# Fitting a minibinder to a thaumatin-like protein

How do you grip a surface where an exposed strand and a few greasy side chains lie among many carboxylates? A binder must displace water from those polar groups and offer something in return. That is the problem posed by this site on a thaumatin-like protein from rosids. The structures and binding effects below are plausible, but all are computed and none is measured.

Target sequence: MSDKTFICLLVLFLAVTGGKSDVTFNFENNCLDNVWLSSSPSDGDLDPESGPGTLEIFDMPDPWTGSIWARTKCSANDSNYFSCETGDCRSGNLSCQGPQPTFPVTLLNFDIKQNVVSYEVSLVHGHNIAVRIQPDGGSLVGGSGPCPVVDCIQDISNVCPAPLVAKNENGAYVGCNSACDVLKDCNPNQYTQAFKQLCNLAHIFPGDSTPPLYKCSGAAVLGKITIANPMLETTFENYPKGKLLSRSLRLVQV

Starting minibinder, 65 residues: GRHGQKFNRANMSEDEMEILIRMIERQMRGLGLPLTAERLRSRLDFYHFPEDMIDKIVDVFRRNQ

The binder pairs a short strand with the target's Leu55 and Ile57 and rests helices alongside. Every edit is to the binder, and each step is compared with the current lead, initially the starting design.

## Step 1: p.Gly4His, p.Leu31Lys, p.Glu38Asp

Loop residue Gly4 grazes the target around Glu56, Leu31 in the first helix rests on target Ala220, and Glu38 in the second has no steady partner. Predicted affinity is essentially unchanged, so the edits are dropped. His4 hydrogen-bonds to target Glu56 and Lys31 pairs with target Asp136, but the pose shifts and lost packing may offset these gains.

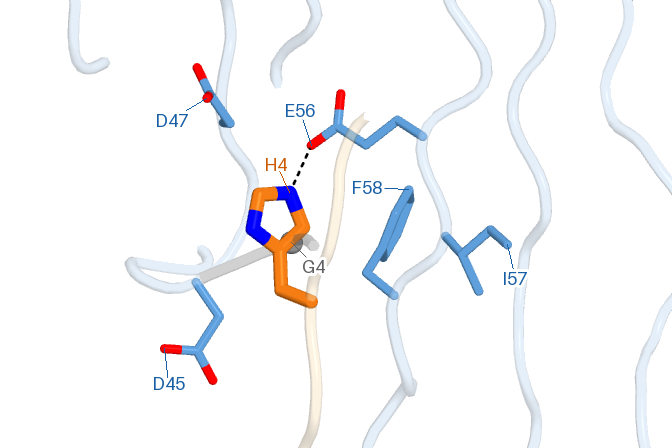
The p.Gly4His edit, with the old residue gray, the new one orange and target residues, including Glu56 and Phe58, blue. Dashes in these pictures mark polar contacts in a single prediction; the text follows the consensus of the predictions, so the two can differ.

## Step 2: p.Arg9Gln, p.Phe49Met

Arg9, just past the binder's strand, forms a salt bridge with target Glu28 and hydrogen-bonds to Asn29, Asn30 and Gly53. Loop residue Phe49 lies against target Leu55. The pair is predicted to weaken binding greatly. No reliable bound arrangement emerges; losing arginine's network is a plausible cause, though the edits are not separated.

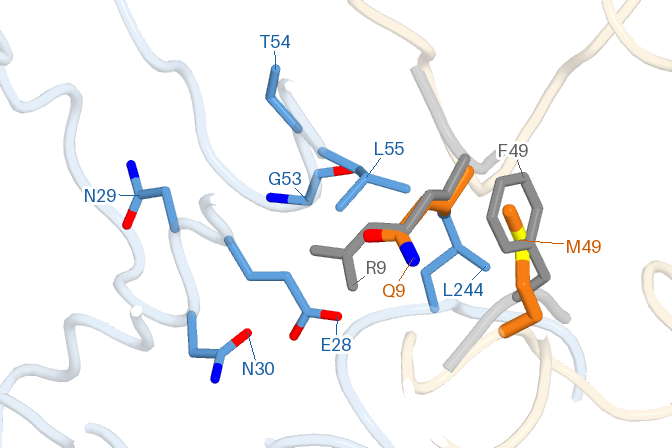
The p.Arg9Gln and p.Phe49Met edits with target Glu28, Asn30 and Leu55.

## Step 3: p.Arg9Ser, p.His48Gln

Arg9, the partner of target Glu28, now changes alongside His48, a loop residue touching target Lys224. Predicted affinity is much lower, and again the binder cannot be placed with confidence. Serine is probably too short to replace arginine's contacts, although Gln48 may contribute.

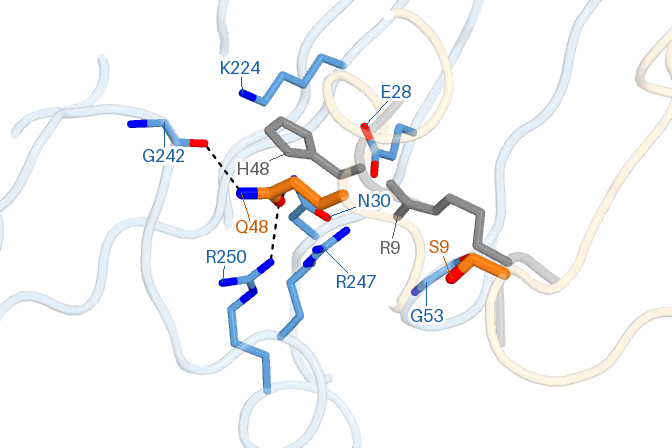
The p.His48Gln and p.Arg9Ser edits with target Glu28, Asn30 and Lys224.

## Step 4: p.Arg9Leu

Besides making polar contacts, Arg9 lies against target Glu28, Gly53 and Leu55. Swapping it alone for leucine is expected to hurt. In a shifted pose, Leu9 keeps that packing and the backbone bond to Gly53, but loses the salt bridge and side-chain hydrogen bonds. This suggests that the guanidinium group supplies something hydrocarbon cannot.

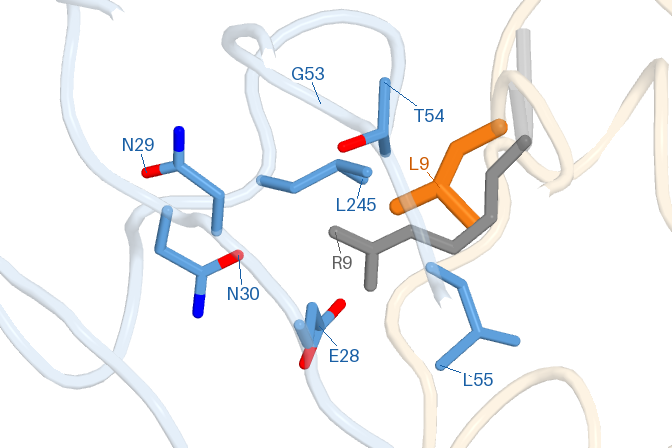
The p.Arg9Leu edit with target Glu28, Gly53 and Leu55.

## Step 5: p.His3Lys, p.Phe46Trp, p.Glu51Leu

His3 in the N-terminal loop brushes target Asp45. Phe46 in the second helix sits against target Gln134 and Leu222 through Lys224, while Glu51 in the third meets target Lys243. Together the edits are predicted to strengthen binding, and this becomes the current lead.

The pose shifts, with Trp46 lying against target Asp136 and Lys224 and making a backbone hydrogen bond to the latter. Lys3 and Leu51 make only glancing contact. The broad indole is a tempting explanation, but no edit is isolated.

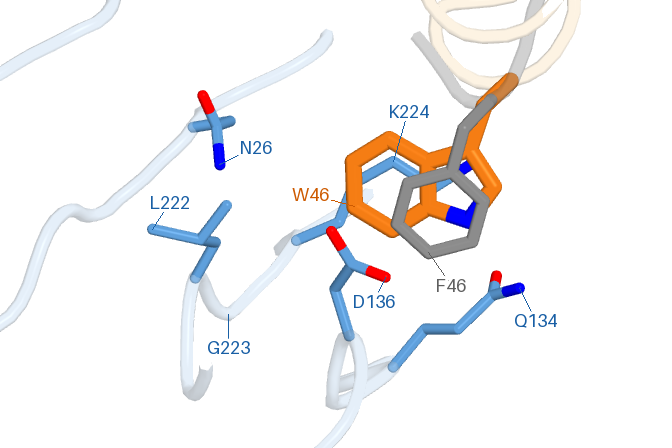
The p.Phe46Trp edit with target Gln134, Asp136 and Lys224.

## Step 6: p.Lys3Leu, p.Lys6Ala, p.Phe49Ile

Lys6 on the binder's strand pairs with target Asp47, bonds to the Glu49 backbone and lies along Thr54 and Glu56. Lys3 skims target Asp45, and Phe49 contacts target Leu55. This combination is expected to hurt badly. The binder docks differently, with Ala6 and Ile49 only grazing the region around target Leu32. Lys6, Phe49 or both may help fix the original placement.

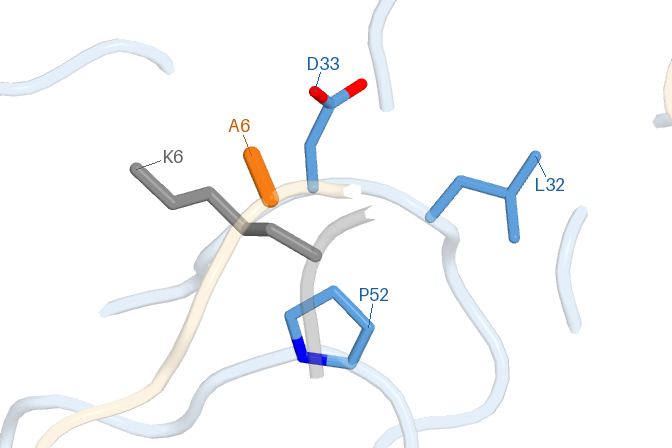
The p.Lys6Ala edit with target Leu32, Asp33 and Pro52, the old binder overlaid on the new pose.

## Step 7: p.Lys3Arg, p.Leu31Lys

Lys3 scarcely reaches target Asp45, and Leu31 still rests on target Ala220. Predicted affinity is higher, so both edits join the current lead. Arg3 forms salt bridges with target Asp43 and Asp45 and bonds to the Asp59 backbone, while Lys31 pairs with target Asp136. Both plausibly suit their acidic surroundings. Lys31 also appeared in the neutral first step, so its own share is unclear.

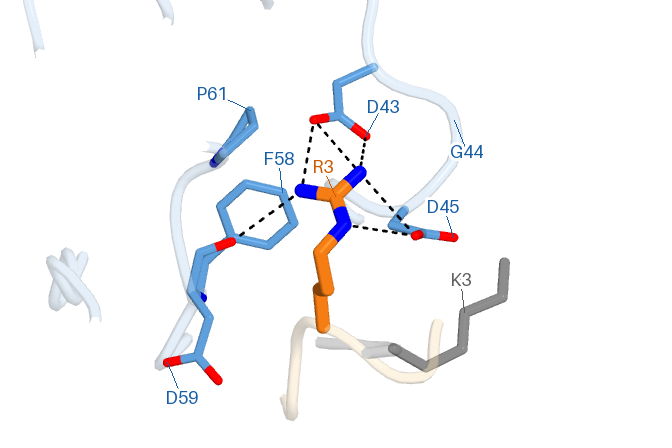
The p.Lys3Arg edit with target Asp43, Asp45 and Asp59.

## Step 8: p.Gly4His, p.Arg9Leu, p.Met23His

Gly4 lightly touches target Ile57 and Phe58, Arg9 holds its network around target Glu28, and Met23 in the first helix leans on target Ile57. Predicted affinity comes out far lower. His4 bonds to target Glu56 and His23 still meets Ile57, but Leu9 lacks arginine's polar side-chain contacts. Given step 4, that probably explains part of the loss.

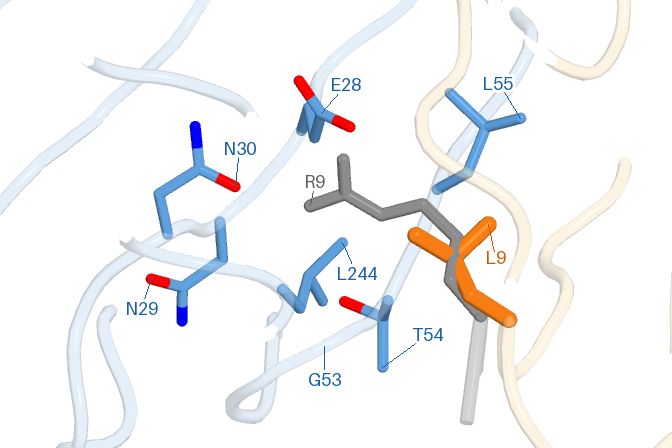
The p.Arg9Leu edit with target Glu28, Leu55 and Leu244.

## Step 9: p.Met28Phe

Met28, in the binder's first helix, has no lasting contact with the target. The edit leaves predicted affinity about the same and is not kept. Phe28 finds no partner either, presumably because this position lies outside the interface.

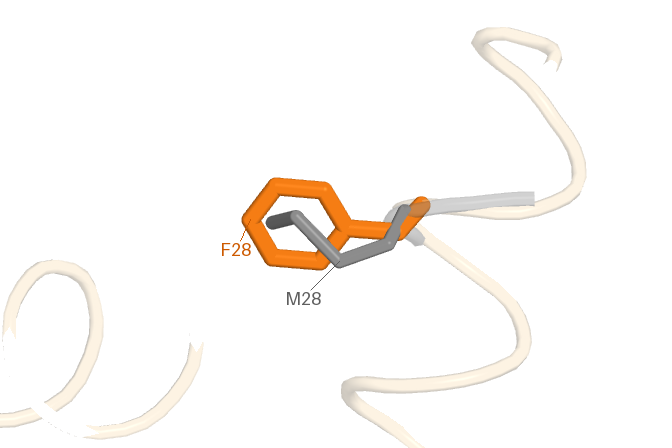
The p.Met28Phe edit, with no target residue near enough to draw.

## Step 10: p.Gly4His

Gly4, at the fringe of target Ile57 and Phe58, now changes alone. Histidine is predicted to weaken binding. It hydrogen-bonds to target Glu56 and the Asp45 backbone, yet the pose shifts and binder Arg3 cedes its salt bridges to binder Arg2. Glycine's flexibility may suit the loop once Arg3 is present, which would fit the neutral result in step 1, where Arg3 is absent.

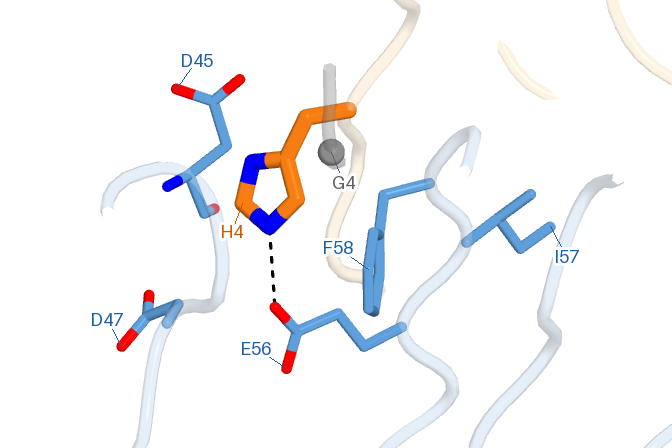
The p.Gly4His edit with target Asp45, Glu56 and Phe58.

## Step 11: p.Lys6Tyr

Lys6 stretches past target Thr54 and Glu56 and pairs with Asp47. With tyrosine there, predicted affinity is much lower. The ring fits against the same residues, and Tyr6 bonds to the target backbone at Glu49 and Ser50. However, the salt bridge disappears, the pose shifts and binder Arg3 loses its own bridges. This acidic patch seems to need charge more than extra contact.

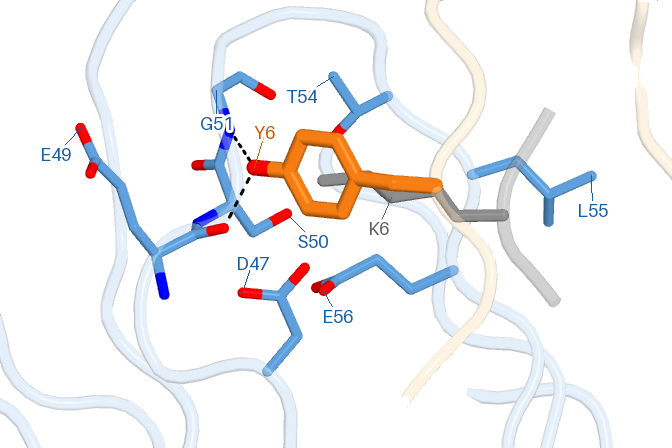
The p.Lys6Tyr edit with target Asp47, Glu49, Ser50 and Glu56.

## Step 12: p.Arg43Asp

From the second helix, Arg43 forms a salt bridge with target Asp136. Reversing its charge is expected to hurt. The binder's new aspartate sits close to Asp136, so repulsion probably replaces attraction.

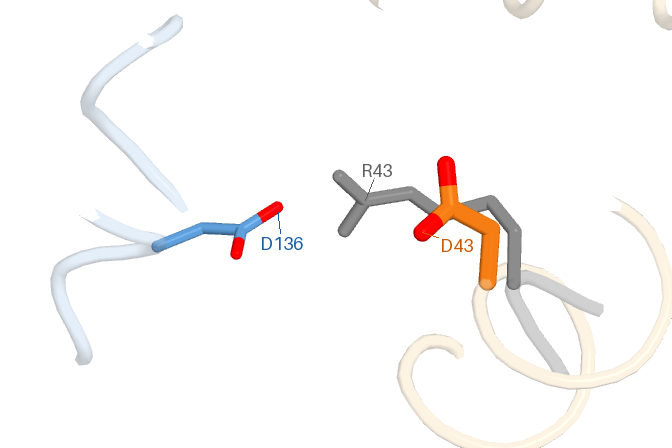
The p.Arg43Asp edit with target Asp136.

## Step 13: p.Gln27Ile

Gln27 in the first helix makes only faint contact with target Asn26 and Ile57. Isoleucine is expected to help, and it enters the current lead. Ile27 nestles against target Thr24 and Val221, whose methyl groups likely suit a branched hydrocarbon better than an amide.

Other contacts rearrange too. Binder Gly4 and Lys31 gain hydrogen bonds to the target backbone at Asp45 and Asp136, respectively, while binder Arg3 leaves target Asp43 and now pairs with Asp47.

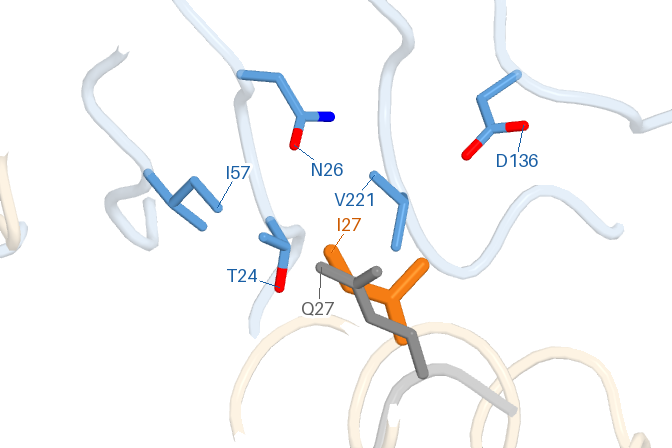
The p.Gln27Ile edit with target Thr24, Asn26 and Val221.

## Step 14: p.Ile27Lys, p.Tyr47Glu

Ile27 covers target Thr24 and Val221. Tyr47, in the second helix, hydrogen-bonds to target Asn26 and rests on Leu55. These edits are predicted to weaken binding. In the shifted pose, Lys27 retains only Val221, while Glu47 keeps the Asn26 bond but brings negative charge near target Glu28. Lost packing and repulsion could both contribute.

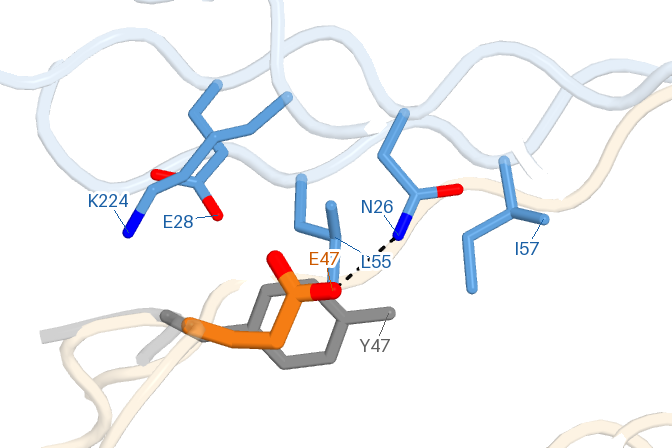
The p.Tyr47Glu edit with target Asn26, Glu28 and Leu55.

## Step 15: p.Arg3Lys, p.Asp45Gln, p.Trp46Leu

Arg3 pairs with target Asp47, and the binder's Asp45, in the second helix, with target Arg247. Trp46 spans target Asp136, Gly223 and Lys224. Predicted affinity is far lower. The pose shifts, none of the replacements makes firm contact, and binder Lys31 loses its salt bridge. The cost may be spread across all three edits.

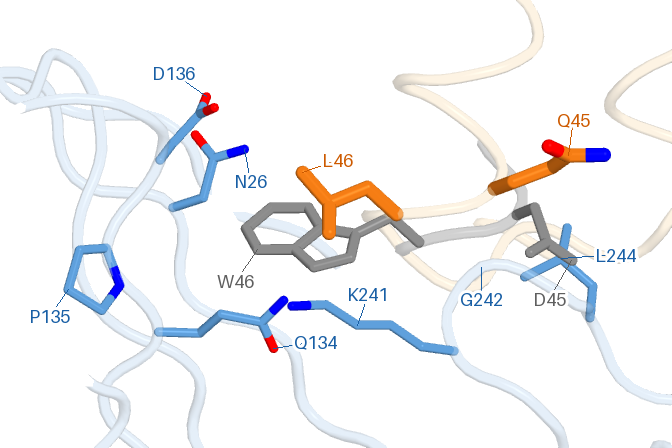
The p.Trp46Leu and p.Asp45Gln edits with target Gln134, Asp136 and Leu244.

## Step 16: p.Asp45Trp

Here binder Asp45, the partner of target Arg247, changes alone. Tryptophan is expected to hurt. It contacts target Phe236, Leu244 and Arg247 and adds a backbone hydrogen bond, but this apparently fails to repay the lost charge pair.

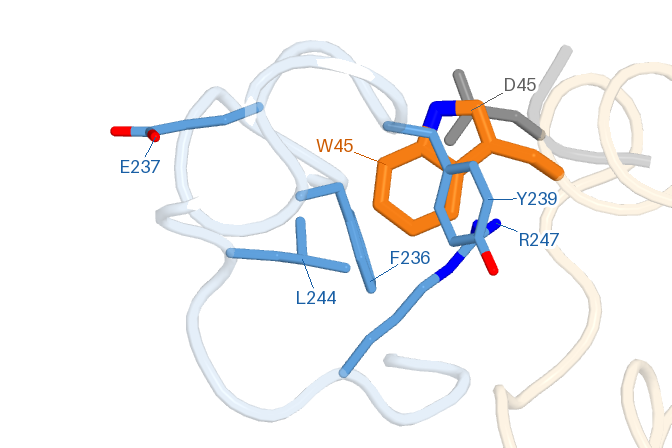
The p.Asp45Trp edit with target Phe236, Leu244 and Arg247.

## Step 17: p.Arg3Glu, p.Gln5His, p.Arg43Ile

Arg3 and Arg43 form salt bridges with target Asp47 and Asp136, respectively, and strand residue Gln5 pairs its backbone with target Ile57. Binding is predicted to weaken sharply. His5 preserves the backbone bond, but both bridges vanish and the pose shifts. Removing positive charge and adding negative charge beside an acidic surface is the likely cause.

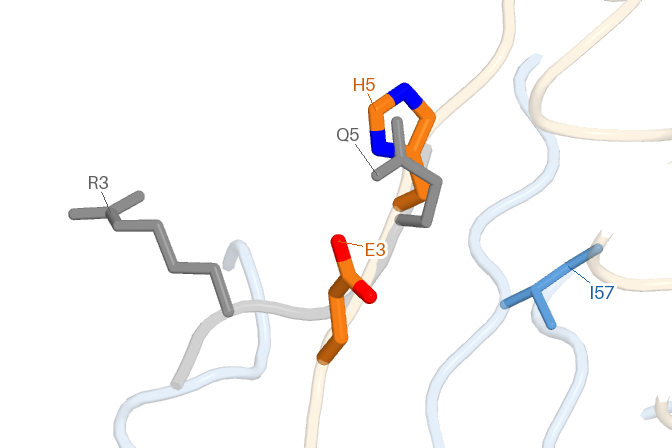
The p.Arg3Glu and p.Gln5His edits with target Ile57, the old binder overlaid on the new pose.

## Step 18: p.Arg2Trp, p.Ile27Glu, p.Leu51Arg

Loop residue Arg2 sits near the like-charged target Lys20. Ile27 contacts target Thr24 and Val221, and Leu51 now rests on target Ser246 and Arg247. The set is expected to hurt severely. As the pose shifts, Trp2 merely grazes target Asp59, Arg51 has no steady partner, and Glu27 approaches target Asp136, which binder Lys31 releases. Repulsion and lost packing probably both matter.

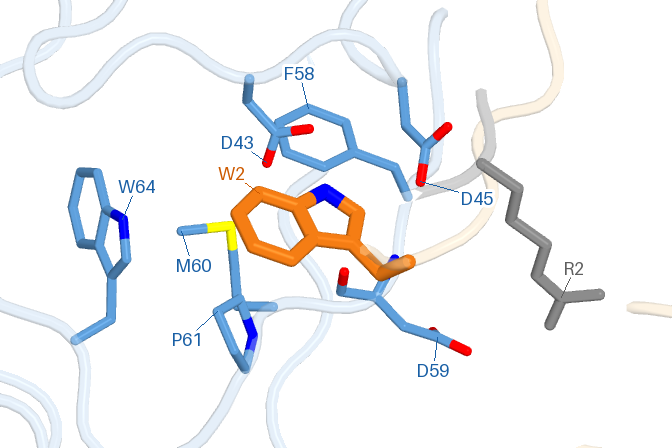
The p.Arg2Trp edit with target Asp43, Phe58 and Asp59, the old binder overlaid on the new pose.

## The resulting design

The best design is the one from step 13, with far higher predicted affinity than the start and a confidently modelled interface. It carries p.His3Arg, p.Gln27Ile, p.Leu31Lys, p.Phe46Trp and p.Glu51Leu.

Final sequence: GRRGQKFNRANMSEDEMEILIRMIERIMRGKGLPLTAERLRSRLDWYHFPLDMIDKIVDVFRRNQ

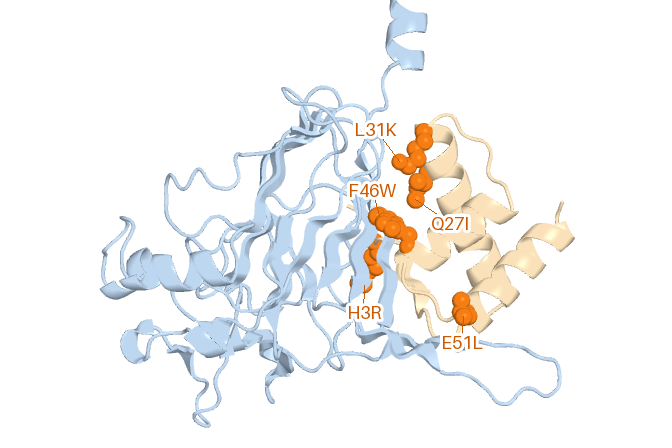
The final complex, with the target pale blue, the binder pale orange and side chains that differ from the start as orange spheres.

## What this target wants

The predictions favor a binder strand paired with target Leu55 and Ile57, with positive side chains aimed at nearby carboxylates. Single edits support Lys6 against target Asp47, Arg9 against target Glu28 and Arg43 against target Asp136. Binder Arg3 and Lys31 fit this pattern, though they are favored only as a pair. Charge matching is local, since target Arg247 prefers aspartate to tryptophan at binder position 45.

For packing, the predictions favor a hydrophobic Ile27 over target Thor24 and Val221. Combined edits also point to aromatic residues: Trp46 beside target Lys224, and Tyr47 and Phe49 over target Leu55. They argue for keeping binder Gly4 small, and against placing acids near target Asp136 or Glu28 or trading a salt bridge for a bulky neutral side chain.